Q: The target is 8-oxoguanine DNA glycosylase/AP lyase, a DNA repair enzyme, and the binder is a nanobody.

The target sequence is: MKKIEDLLKLYEDKKEEIKERLLEFKKMINESNEIIFAELAFCLCTPQTKATTAWEAIKKLMNNGLLYRGSEEEIIPFLKGVRFEKNKAKYIVEARKKFTVDGKIQIKEFLLSFIDPLELREWLVKNVKGIGMKEAGHFIRNMGLSNNQLAILDVHILKNLKEFGIIEKIPKSLTKKEYLKIEDRMREFSKKIGIPLDELDLLLWSKETGFIFK

The starting nanobody is: EVQLVESGGGVVQPGGSLRLSCAASGFTSDIVVMYWYRQAAGIERELIASIYRNGNIEYVDSVKGRFTISRDNSENTMYLQMNSLRAEDTGLYYCTARKQLTVGGLLYLSPAYWGQGTLVTVSS

Where do they meet?

A: At a mostly helical site with adjoining loops, centred on target K108, E109, L112 and S113, which all three CDR loops reach. Numbering is sequential along each chain, with no antibody scheme. Every structure here, and every gain, loss or neutral effect, is a computational estimate rather than a measurement.

Q: Each mutation goes onto the baseline, the best nanobody so far. In CDR3, Q100 only grazes target S113. Would I regret ordering Q100→R?

A: No, predicted binding improves, and this becomes the baseline. R100 rests against target S113, although binder V33 loses contact with target E109. Arginine's longer reach probably helps.

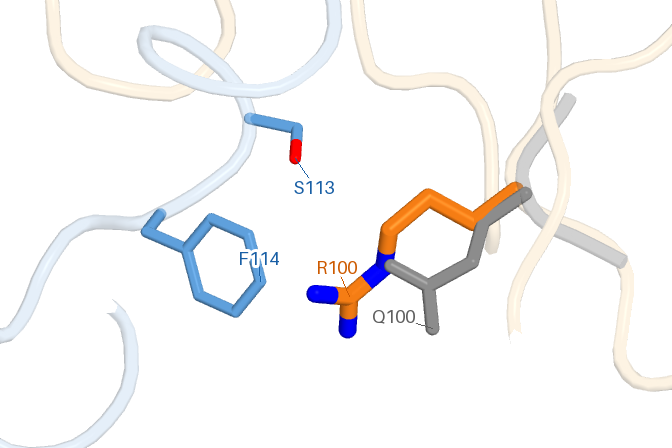
Q100→R beside target S113 and F114, with the old side chain gray, the new one orange and target residues blue. These views use one predicted model apiece and draw its polar contacts as dashes; the text follows the consensus of the predictions, so the two can differ.

Q: In CDR2, R53 lies against target I115. Is binding preserved, improved or reduced following R53→W?

A: Reduced, the prediction says, so R53 stays. No reliable pose emerges, but the rigid indole may be too bulky here.

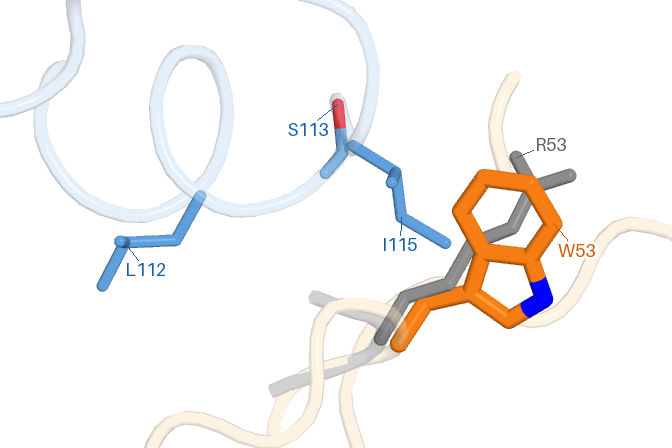
R53→W near target L112, S113 and I115.

Q: E58 in CDR2 presses against target K108 and forms a salt bridge with it. Does the E58→M mutant bind better or worse than the baseline?

A: Far worse, as modelled, with no convincing placement on the target. Methionine cannot pair with lysine's positive charge, which likely explains the drop.

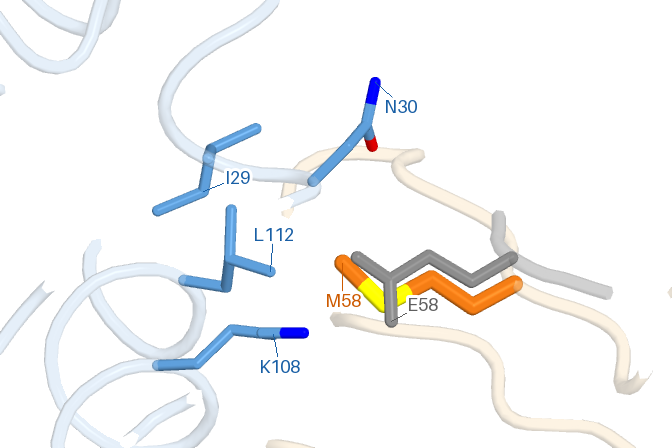
E58→M with target I29, N30, K108 and L112.

Q: R98 in CDR3 forms a salt bridge with target D102. Is R98→L harmful or helpful?

A: Harmful to predicted binding, so the baseline stands. The pose is uncertain, but leucine offers no hydrogen bonds to this partly polar patch, a plausible cost.

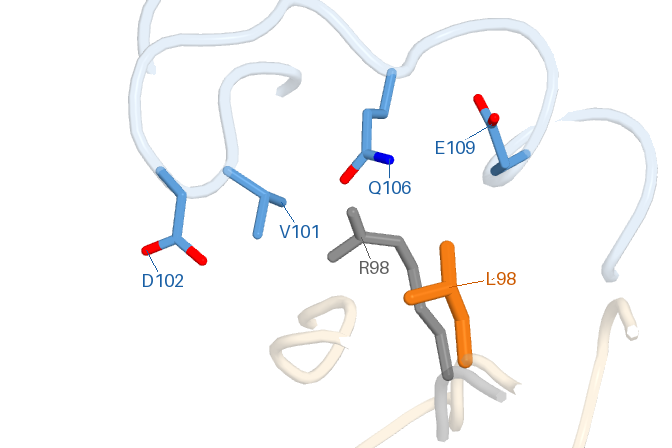
R98→L among target V101, D102, Q106 and E109.

Q: Y52 in CDR2 lies across target K108, E109 and L112. Up, down or flat: how does Y52→K affect binding?

A: Sharply down in the prediction, without a dependable pose. Lysine probably cannot replace the ring's broad surface, and target K108 may repel it.

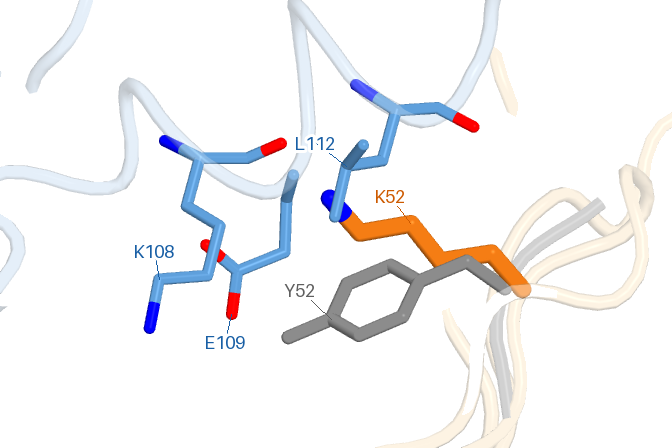
Y52→K laid onto the earlier design's pose, with target K108, E109 and L112.

Q: Back at binder E58, the charge partner of target K108, is E58→L something I'd regret?

A: Probably; computed binding gets much worse, and the complex is poorly defined. With two hydrophobic replacements faring badly, the negative charge looks important. E58 stays.

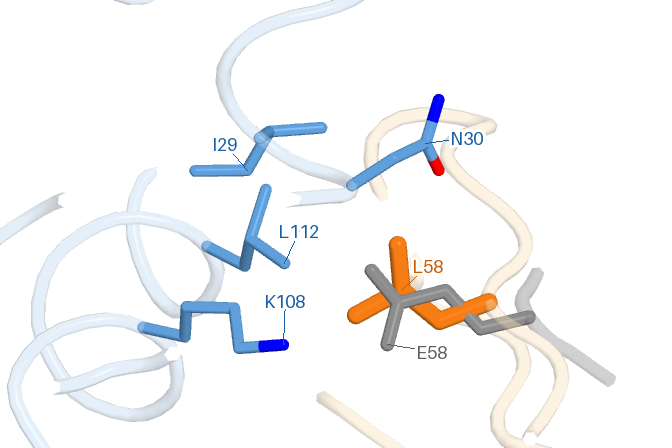
E58→L with target I29, N30, K108 and L112.

Q: Y108 in CDR3 just brushes target F110. Does Y108→R preserve, improve or reduce binding?

A: It improves predicted binding and joins the baseline. R108 hydrogen-bonds to the backbone of target K97 and T100, presumably because its long side chain brings donors within reach of carbonyl oxygens. Binder L106 also gains contact with target K98 and W123. In exchange, binder Y52 and E58 stop packing against target K108, and binder N54 loses its backbone hydrogen bond to target L112.

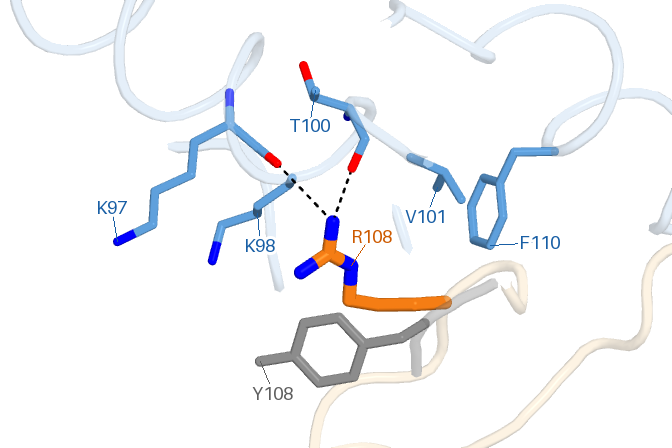
Y108→R beside target K97, K98, T100, V101 and F110.

Q: With binder R108 now bonded to that target backbone, I'm considering R108→I. Better or worse?

A: Much worse, by the prediction, and no trustworthy pose results. Isoleucine's side chain cannot donate those bonds and is shorter than either arginine or tyrosine, which may explain it. R108 is kept.

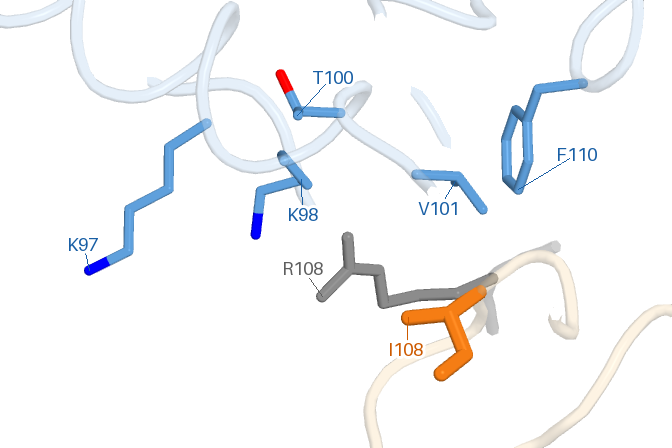
R108→I beside target K97, K98, T100, V101 and F110.

Q: S110 in CDR3 scarcely reaches target V101. Does S110→D harm or help?

A: It does large harm to modelled binding. D110 finds no lasting partner. Binder L107 gains contact with target F110, but binder R53 loses its hydrogen bond to the target S113 backbone, and binder L106 leaves target W123 and N127. The local contacts don't explain this; perhaps the loop shifts.

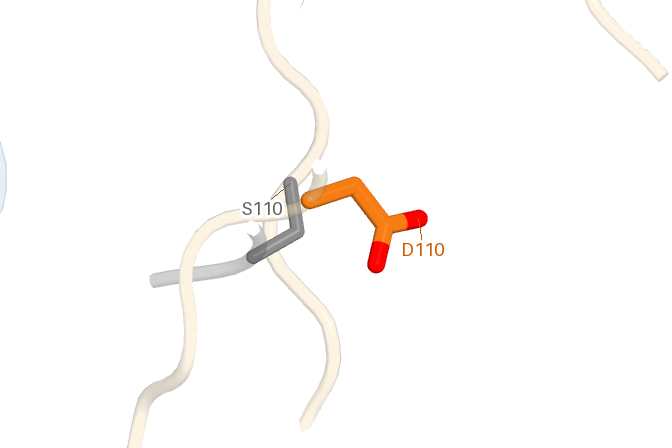
S110→D, with no target residue close enough to draw.

Q: L109 in CDR3 sits against target E109 and F110. Up, down or flat for L109→P?

A: Far down, as computed, with the binding arrangement unresolved. Proline likely both removes leucine's packing and constrains the loop's backbone.

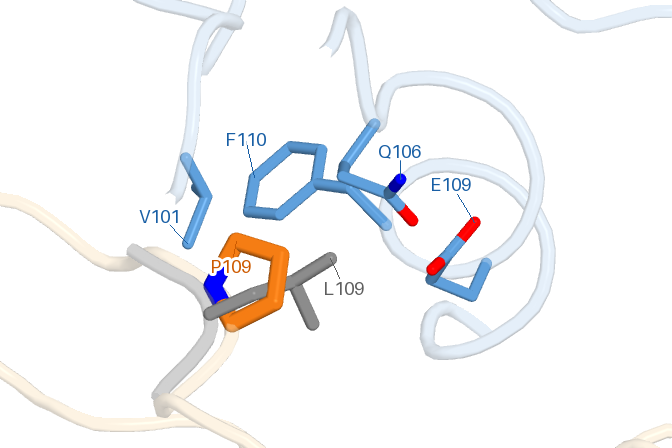
L109→P among target V101, Q106, E109 and F110.

Q: The backbone of A112 in CDR3 hydrogen-bonds to target D102. Would I regret A112→K?

A: Probably; expected binding falls steeply, so A112 remains. There is no clear pose to inspect. Lysine might seem suited to a nearby aspartate, but its bulk may disturb the close backbone approach.

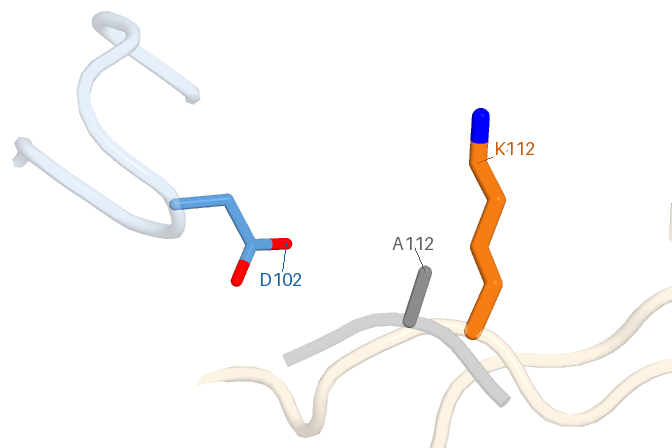
A112→K next to target D102.

Q: Binder R98 still pairs with target D102. Is binding preserved, improved or reduced after R98→Q?

A: Improved, in the prediction, making this the baseline. Q98 trades the salt bridge for a hydrogen bond to target Q106, and binder A112 loses its bond to target D102, so neither link seems essential. Given leucine's result, this position appears to need polarity more than charge.

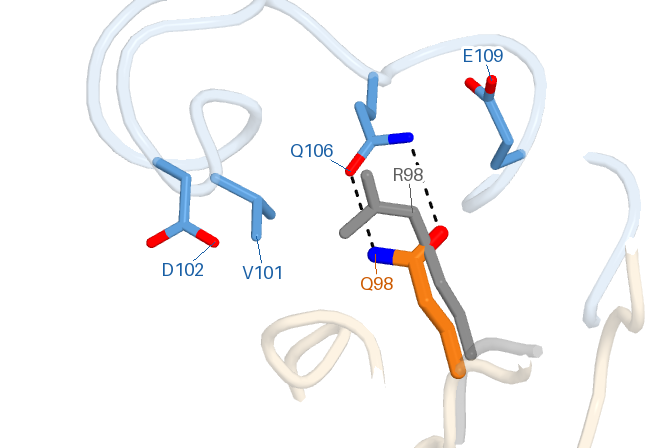
R98→Q among target V101, D102, Q106 and E109.

Q: L106 in CDR3 touches target W123 and N127. If I order L106→V, should I expect better or worse binding?

A: Better, as modelled, and the mutation carries forward. V106 keeps only the contact with target W123, while binder R108 gains packing against target K98. The smaller side chain may let the loop settle more comfortably.

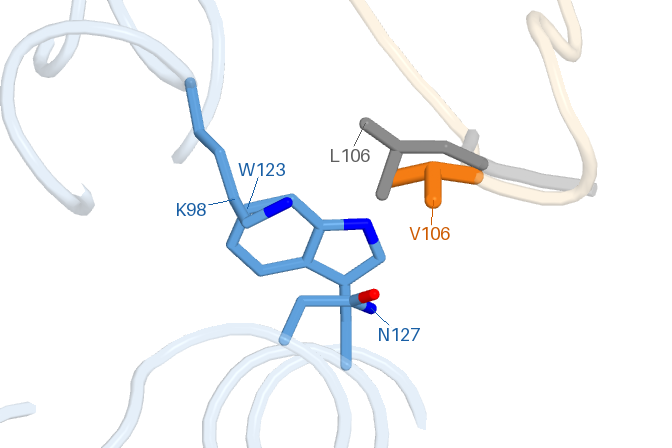
L106→V near target K98, W123 and N127.

Q: Its neighbour L107 nestles against target F114 and W123, and its backbone hydrogen-bonds to that tryptophan. Is L107→T harmful or helpful?

A: Very harmful to predicted binding, so L107 stays. T107 keeps the backbone bond but loses both aromatic contacts. Binder V106 also leaves target W123, and binder L109 leaves target V101 and Q106. New contacts from binder N54, R100 and L109 to target I115, F114 and F110, respectively, don't compensate. Threonine is probably too small and polar for this patch.

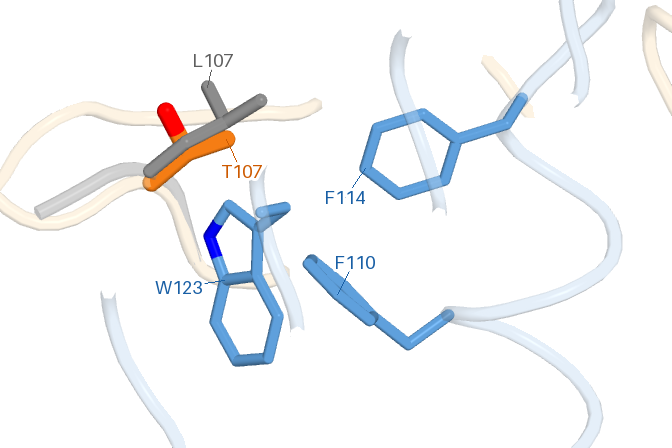
L107→T with target F110, F114 and W123.

Q: In this baseline, binder R53 hydrogen-bonds to the backbone of target S113. Up, down or flat for R53→V?

A: Flat, as computed, so the baseline holds. V53 lies against target S113 and I115. Compact packing seems to make up for the hydrogen bond, without tryptophan's bulk.

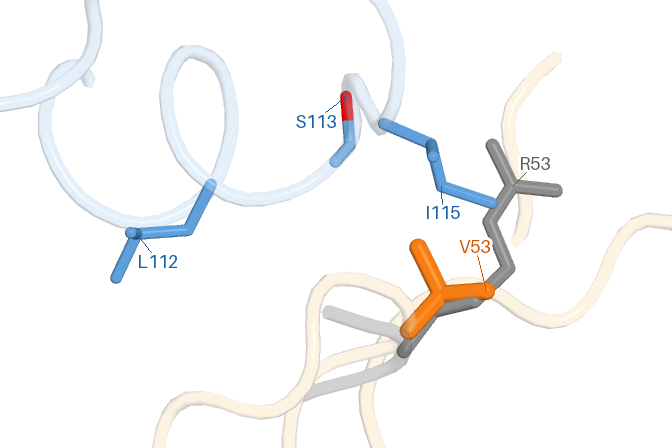
R53→V near target L112, S113 and I115.

Q: N54 in CDR2 only skims target L112, F114 and I115. Would I regret ordering N54→V?

A: Not really; predicted binding is about the same, and N54 stays. V54 makes firmer contact with target L112 and I115, so added hydrophobic contact alone apparently guarantees no gain.

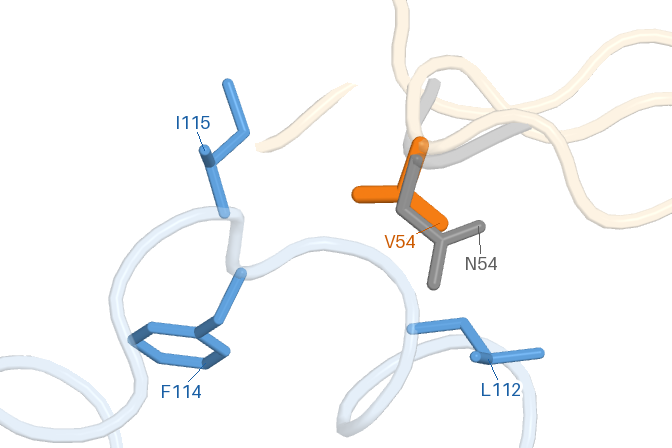
N54→V near target L112, F114 and I115.

Q: Which design is best overall?

A: The one combining R98→Q, Q100→R, L106→V and Y108→R. It is predicted to bind far better than the start, with a confidently modelled interface.

Its sequence is: EVQLVESGGGVVQPGGSLRLSCAASGFTSDIVVMYWYRQAAGIERELIASIYRNGNIEYVDSVKGRFTISRDNSENTMYLQMNSLRAEDTGLYYCTAQKRLTVGGVLRLSPAYWGQGTLVTVSS

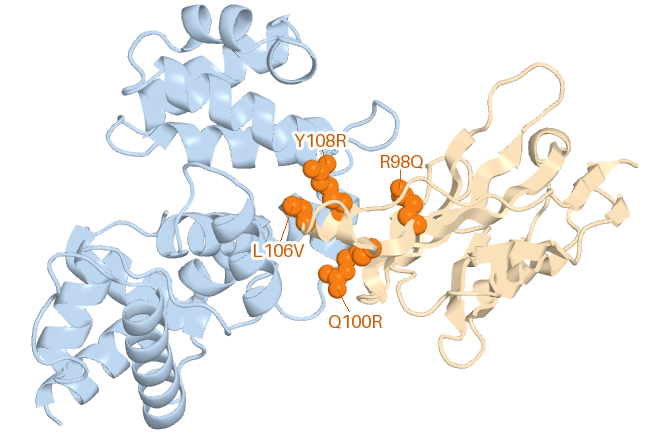
The whole final complex, with the target pale blue, the binder pale orange and side chains that differ from the start as orange spheres.

Q: So what does this target want from a binder?

A: The predictions favor a hydrophobic CDR3 surface: compact V106 on target W123, L107 on target F114 and W123, and L109 against target V101, Q106 and E109.

Around it, they favor long polar side chains. Binder Q98 hydrogen-bonds to target Q106, and in the final model binder R100 touches target S113 and forms a salt bridge with target E119. Binder R108 ends up against target K98 despite their like charges, without its earlier backbone bonds, so why it helps is less certain.

In CDR2, they favor aromatic Y52 over target E109 and L112, and acidic E58 opposite target K108, while positions 53 and 54 each tolerate valine.

On the binder, they argue against hydrophobic replacements at 58, 98 and 108, tryptophan at 53, threonine at 107, proline at 109, lysine at 52 or 112, and aspartate at 110.